Biochemist: The target is small ribosomal subunit protein bS6 from the Parcubacteria group: MQIYELGYLILPSLAEDRVLQAAEAIKSLVSANDGSVFAGEDPIKIDLAYTMSKTVGASKYVVNEAYIGWVKFELEPEKLGGVKVGVEKMNEVLRFLLIKAPKETSFTFTQSMKKALEVAEESSSPEAGVEEKVAVE

The starting antibody Fv, with its heavy chain (HC) and light chain (LC) each numbered sequentially, is: VH: QVQLVQSGAEVKKPGASVKVSCKASGYTFTSYDINWMRQAPGQGLEWMGWINPYLVITKYADKFQGRVTFTLDTSISTAYMELSRLRSDDTAVYYCARFTFKLNSFDYWGQGTLVTVSS VL: DVVMTQSPLSLPVTLGQPASISCRSSQSLDREYREPYLHWYLQKPGQSPQLLIYKVSNRFSGVPDRFSGSGSGTDFTLKISRVEAEDVGVYYCMQGLYSPYTFGQGTKLEIK

Modelled complex:
């Protein structure tokens, strides 16, 4: 068993009950992989340090705010891939970070939120591609 | 108010299957796991597993693996438990219950469904 | 599997007197910096189980304060400070930490 932390950003357009659904489902996904969630914070809306985007099918979401949440859990390292793949399938998740976490939990809540925001620092398109905002009907 | 209402009692022969329904109301069905327990006459409670209605992922107790299937119809906020290859020792009251990570426990239970398996 | 052992299995009590139910797990439910996932349910006659105490000592909404829970490791206790007629039923402890989740065999509380 190792201790992991999953920080995540949820699209800001979701209703609050949908955001809570997603947060609860992430915990169930950890449990489905034989893990045990022991700490976390339910998502709150925050401003992003930079604009982020996500494409879901034909729709492109370009946002400057998101719901941020996190969970801390125990899991066998061999099962981590199942959690990662499960979160990747969630269309409402704009971005996530899955990292190995310290054993001590009393300090983690504040640092994990700040760490998730800091790790989400800017990235530029590596291909110098053209970015378009397209209204999809 | 939160309510879980289960289907009526069933009488089955050994080797048959049974499907018990659990209809939820008073909350957002897809926000909470549904757990299934059973209680043989005069006996204690036994956990069978759970289903998450949002991701449609399941966990089955090893004892029931291969014989039990949890399914959903989210359009009517209903969970189902199907138990196959029934034996006389499957005679029990079957319960659904809502799980919440806030309490890490079952806060609301259905009324129970008696399944009797007799030759 | 984690075996949950309750004692006593039958508990006759005089109205207004205290009652105490013991629950022992076959392995420690302690977790670093976390409350054990040890819960208590009451099944009144002819009813489905209802949550009383979650995570050792937390009373569920609407549960009278005469109910209290305590314990750690492998030893847990449910106490009723003054038993009332409505407290009759079977009390179960449950561990929700290790799969499969397991219940104690139950303690039947009756009025003498």
């Amino acid at each position: 068993m190792q201790i992991y932390e999953l920080g995540y950003l949820i699209l800001p357009s979701l209703a609050e009950d949908r955001v809570l659904q997603a947060a609860e489902a992430i915990k169930s996904l950890v449990s489905a992989n034989d893990g045990s969630v022991f700490a976390g914070e339910d998502p709150i809306k925050i401003d992003l340090a930079y604009t982020m985007s996500k494409t879901v099918g034909a729709s492109k979401y370009v946002v400057n705010e998101a719901y941020i949440g996190w969970v801390k859990f125990e899991l066998e390292p061999e099962k981590l891939g199942g959690v990662k793949v499960g979160v990747e399938k969630m269309n409402e998740v704009l971005r996530f970070l899955l990292i190995k976490a310290p054993k001590e939990t009393s300090f983690t809540f504040t640092q994990s939120m700040k760490k998730a925001l800091e790790v989400a620092e800017e990235s530029s398109s590596p291909e110098a591609g053209v970015e378009e905002k397209v209204a999809v009907e | 108010q939160v309510q879980l209402v289960q289907s009526g009692a069933e009488v089955k022969k050994p080797g048959a299957s049974v499907k018990v329904s659990c209809k939820a109301s008073g909350y957002t069905f897809t926000s909470y796991d549904i757990n299934w327990m059973r209680q043989a006459p005069g006996q204690g409670l036994e956990w069978m597993g759970w289903i998450n209605p949002y991701l449609v992922i399941t966990k089955y107790a090893d004892k029931f693996q291969g014989r039990v299937t949890f399914t959903l119809d989210t359009s009517i906020s209903t969970a189902y438990m199907e138990l196959s290859r029934l034996r006389s020792d499957d005679t029990a009251v079957y319960y659904c219950a809502r799980f919440t990570f806030k309490l890490n426990s079952f806060d609301y239970w259905g009324q129970g469904t008696l399944v009797t398996v007799s030759s | 599997d984690v075996v949950m052992t309750q004692s006593p299995l039958s508990l006759p009590v005089t109205l207004g007197q205290p009652a105490s139910i013991s629950c022992r797990s076959s392995q420690s439910l302690d977790r670093e910096y976390r409350e054990p996932y040890l819960h208590w349910y009451l099944q009144k006659p002819g009813q489905s189980p209802q949550l009383l105490i979650y995570k050792v000592s937390n009373r569920f909404s609407g549960v009278p304060d005469r109910f209290s829970g305590s314990g750690s490791g492998t030893d847990f206790t449910l106490k009723i400070s003054r038993v009332e007629a409505e407290d009759v039923g079977v009390y179960y402890c449950m561990q929700g930490l290790y799969s499969p989740y397991t219940f104690g065999q139950g303690t039947k509380l009756e009025i003498k």

Structural biologist: All structures and binding outcomes here are computed predictions, and none comes from an experiment.

Biochemist: What happens with HC N52->W/L55->I?

Structural biologist: Predicted binding is greatly reduced. In the starting design, HC N52 hydrogen-bonds to target S28, while HC L55 rests against target A25 and M90. The variant has no reliable placement, so its contacts are unknown. Tryptophan may be too bulky beside this helix.

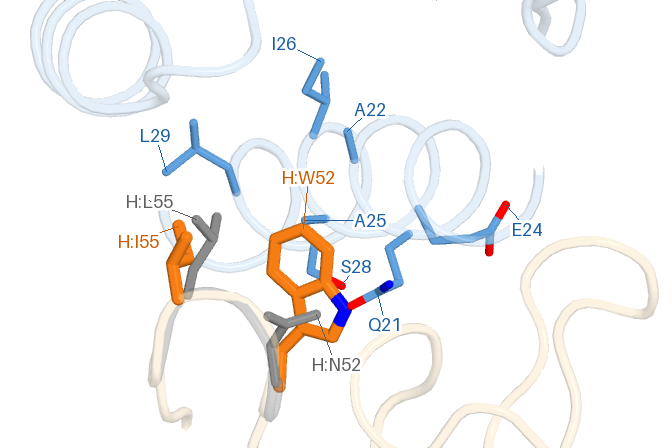
HC N52->W/L55->I is overlaid on the earlier pose near target A25, S28 and L29, with old side chains gray, new ones orange and target residues blue. Dashes in these pictures mark polar contacts in a single prediction; the text goes by what most predictions agree on, which may be fewer bonds.

Biochemist: How about HC L55->Y/LC R31->T?

Structural biologist: It comes out far behind the start in the prediction, with no trustworthy binding mode. Tyrosine could crowd the leucine's place by target A25 and M90, and threonine may be too short to keep LC R31's hydrogen bond to target S36.

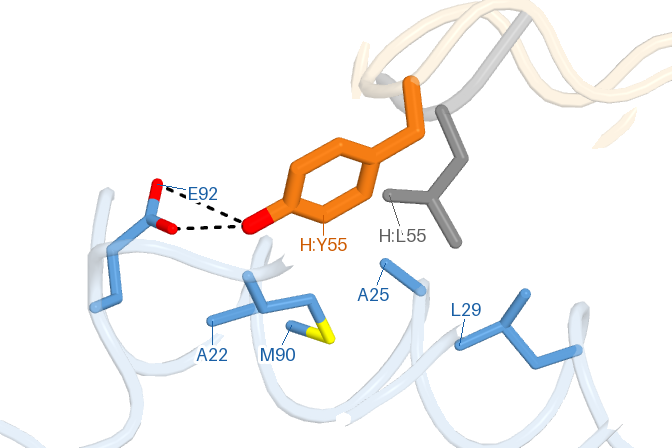
HC L55->Y is shown with target A25, L29 and M90.

Biochemist: And HC N52->T/LC R34->W?

Structural biologist: That pair is expected to reduce affinity sharply. It puts at risk HC N52's hydrogen bond to target S28 and removes LC R34, which lies against target F38 and forms a salt bridge with E74. Tryptophan cannot supply that charge, but the variant's geometry is too uncertain to assign blame.

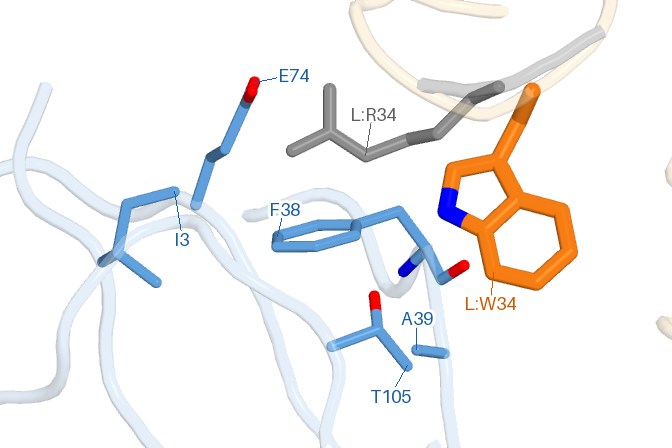
LC R34->W appears beside target F38 and E74.

Biochemist: What does HC I57->L/LC R31->Q do?

Structural biologist: It is predicted to destabilize the complex severely, so the start remains the incumbent. HC I57 fits against target S28 and L29, and LC R31 bonds to target S36. With no dependable new structure, I can only suggest that leucine's different branching or glutamine's shorter, neutral side chain fits poorly.

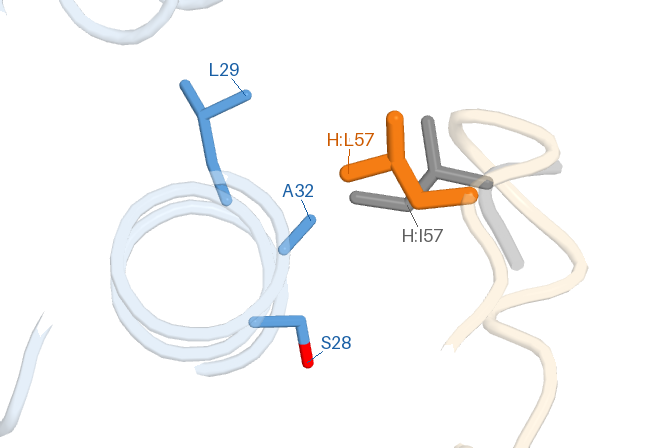
HC I57->L is drawn with target S28, L29 and A32.

Biochemist: How does HC N52->H/LC R34->Y fare?

Structural biologist: Predicted binding is improved, and this becomes the incumbent. HC H52 keeps the hydrogen bond to target S28 and also touches A25. LC Y34 stays against target F38 and replaces the E74 salt bridge with packing and a hydrogen bond. Nearby, HC L55 shifts from target M90 to L29, LC Y33 gains target I3 and F38, and HC W50 and I57 leave target S28. Tyrosine's ring and hydroxyl plausibly suit a patch that is both aromatic and acidic, though either mutation could be responsible.

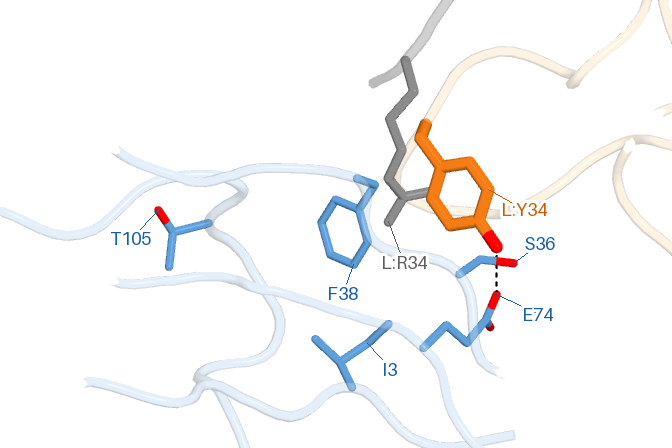
LC R34->Y is shown among target I3, F38 and E74.

Biochemist: On that background, what about HC K59->H/LC Y33->K?

Structural biologist: Predicted binding is much reduced. In the incumbent, HC K59 forms a salt bridge with target D34, while LC Y33 contacts target I3, F38 and K103 and hydrogen-bonds to that lysine's backbone. No convincing arrangement emerges for the variant. Shorter, mostly neutral histidine probably loses the salt bridge, and lysine cannot reproduce a flat ring.

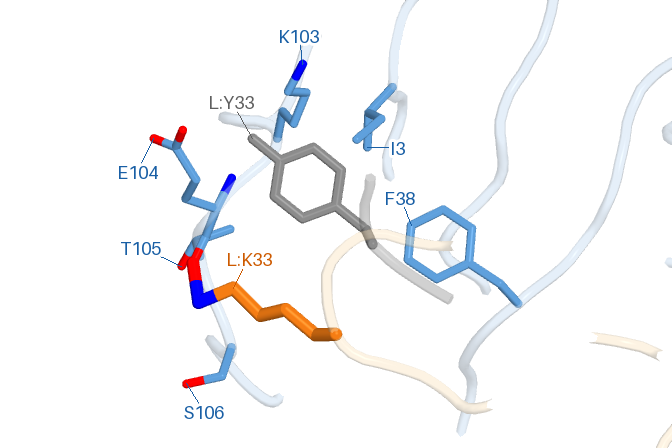
LC Y33->K appears with target I3, F38 and K103.

Biochemist: And HC T30->R/F101->Q?

Structural biologist: This design falls far behind in the prediction and cannot be placed reliably. HC T30 hydrogen-bonds to target Q21, and HC F101 in CDR-H3 covers target K27 and S28. Arginine may be too long for the first contact, while glutamine offers less nonpolar surface for the second.

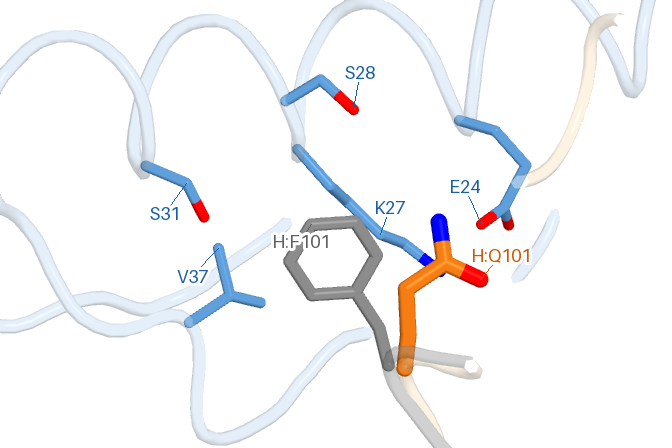
HC F101->Q is superimposed on the earlier pose beside target E24, K27 and S28.

Biochemist: What comes of HC S31->H/Y54->K?

Structural biologist: A large reduction in affinity is expected. HC S31 only grazes target D17, L20, Q21 and E24, whereas HC Y54 lies against target Q21, A25 and E92 and hydrogen-bonds to that glutamate. The new contacts are unresolved. Losing the ring may cost more than lysine could gain near an acid, or histidine may crowd the helix.

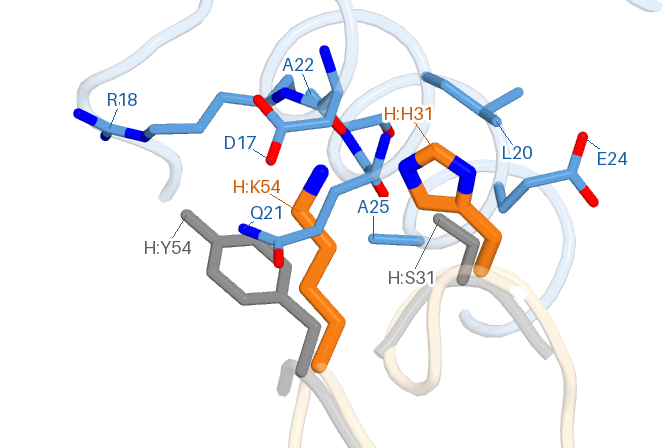
HC S31->H/Y54->K is overlaid on the earlier pose near target D17, Q21 and A25.

Biochemist: What about HC Y54->F/I57->N?

Structural biologist: The complex is predicted to be strongly destabilized, with no clear orientation. Phenylalanine lacks the hydroxyl that bonds to target E92, and asparagine puts a polar amide where isoleucine meets target L29. Either change could explain it.

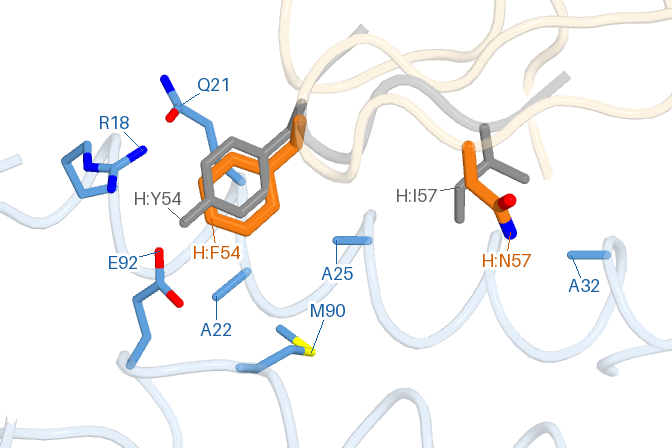
HC Y54->F/I57->N is drawn with target Q21, A25, A32 and E92.

Biochemist: How does HC S31->I/H52->N compare?

Structural biologist: It comes out far ahead in the prediction and becomes the incumbent, carrying LC Y34 forward. Where serine made only glancing contact, HC I31 packs against target D17, L20 and Q21. The restored HC N52 still hydrogen-bonds to target S28 but gives up A25. HC T28 gains a hydrogen bond to target D17, HC Y32 meets target E24, and HC W50 regains target S28, while HC T30 and LC Y34 lose packing on target Q21 and E74, respectively. Isoleucine plausibly fills a gap along the helix, but its effect is not separated from the reversion.

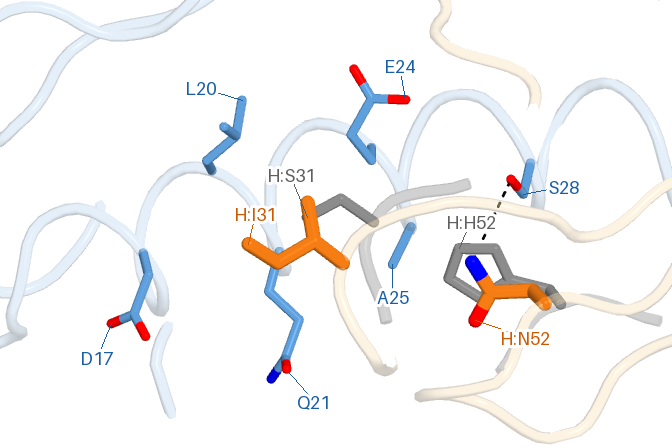
HC S31->I/H52->N is shown with target D17, L20, Q21 and S28.

Biochemist: From there, what does HC L55->P/LC Y33->W do?

Structural biologist: Predicted binding is sharply reduced, leaving no credible model of the interface. In the incumbent, HC L55 sits against target A25 and L29, and LC Y33 against target S106. Proline may distort CDR-H2 and shrink its hydrophobic contact, or tryptophan may fit badly beside the target loop.

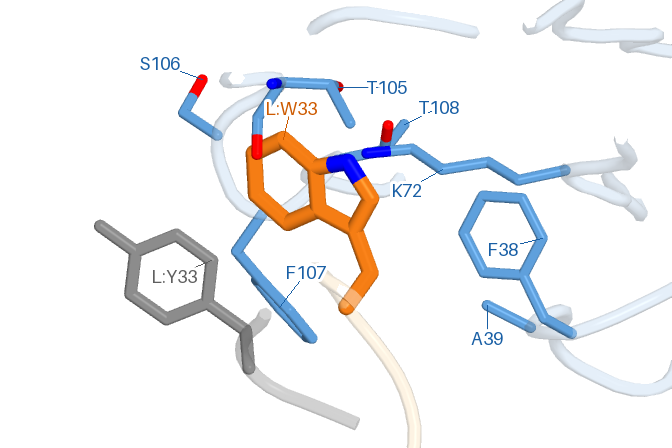
LC Y33->W is laid over the earlier pose near target F38, S106 and F107.

Biochemist: And HC D33->E/F101->H?

Structural biologist: Predicted binding is essentially unchanged, so the incumbent stays. HC E33 preserves aspartate's hydrogen bond to target S28. HC H101 keeps the backbone hydrogen bond to target E24 and the packing on E24 and K27, adding a hydrogen bond to E24 but losing S28. LC Y33 also picks up target F107. The gains and losses may cancel.

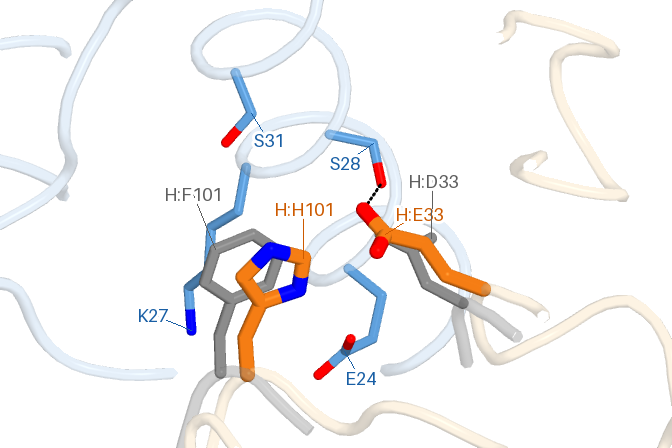
HC D33->E/F101->H appears with target E24, K27 and S28.

Biochemist: What is the effect of HC I31->T/K102->P?

Structural biologist: It is expected to reduce affinity greatly. HC T31 keeps target L20 but no longer packs on D17 or Q21, and HC T28 loses its bond to target D17. HC K102 only brushed target E24, and proline makes no lasting contact. CDR-H2 gains contacts with target A22, A25 and M90, apparently without compensating. The smaller threonine may be responsible, but proline could also reshape CDR-H3.

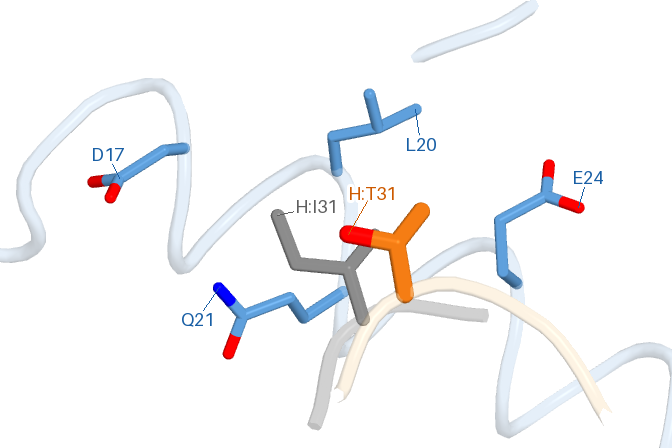
HC I31->T is drawn with target D17, L20, Q21 and E24.

Biochemist: How about HC F99->L/LC Y37->M?

Structural biologist: It comes out about level in the prediction and is not carried forward. HC F99 has no persistent target contact, and leucine just skims target E24. LC Y37 lightly touches target V37 and F38, while methionine packs against F38. Both positions seem peripheral to this interface.

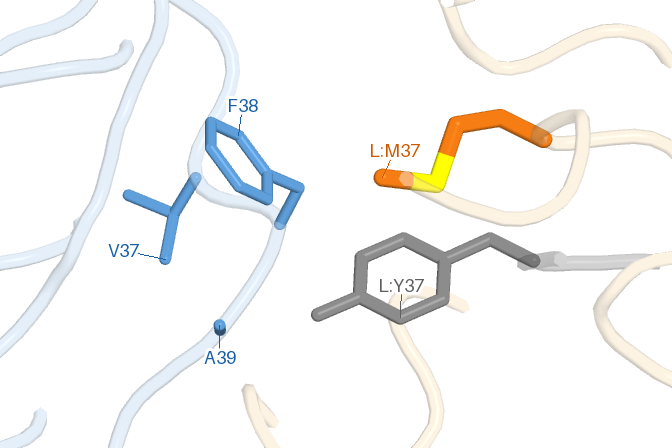
LC Y37->M is shown beside target V37, F38 and A39.

Biochemist: Which design ranks highest overall?

Structural biologist: The one differing from the start by HC S31->I/LC R34->Y, with greatly improved predicted binding and a confidently modelled interface: VH: QVQLVQSGAEVKKPGASVKVSCKASGYTFTIYDINWMRQAPGQGLEWMGWINPYLVITKYADKFQGRVTFTLDTSISTAYMELSRLRSDDTAVYYCARFTFKLNSFDYWGQGTLVTVSS VL: DVVMTQSPLSLPVTLGQPASISCRSSQSLDREYYEPYLHWYLQKPGQSPQLLIYKVSNRFSGVPDRFSGSGSGTDFTLKISRVEAEDVGVYYCMQGLYSPYTFGQGTKLEIK

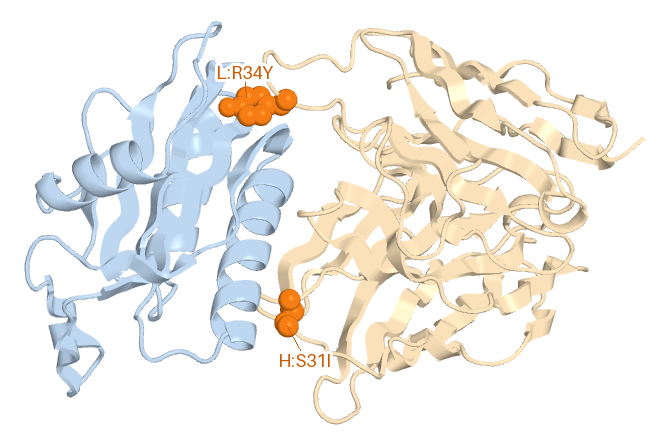
The whole complex shows the target in pale blue, the binder in pale orange, and HC I31 and LC Y34 as orange spheres.

Biochemist: What does this target want from a binder?

Structural biologist: The predictions favor hydrophobic packing along the target helix, anchored by hydrogen bonds. HC I31 covers target D17, L20 and Q21, HC L55 and I57 meet target L29, and the rings of HC W50, Y54 and F101 lie against the helix. The polar anchors are HC T28 and T30 to target D17 and Q21, HC D33 and N52 to target S28, the HC Y54 hydroxyl to target E92, and positive HC K59 to target D34. On the strands, aromatic LC Y34 meets target F38, and LC R31 pairs with target E74.

The predictions tolerate HC E33 with H101, and HC L99 with LC M37. They disfavor designs with tryptophan or threonine at HC 52, proline at HC 55 or 102, more polar residues at HC 31 or 57, or replacements for HC Y54, HC L55, HC K59, LC R31 or LC Y33. Since the mutations come in pairs, these preferences are inferences from combinations, and no single change is isolated.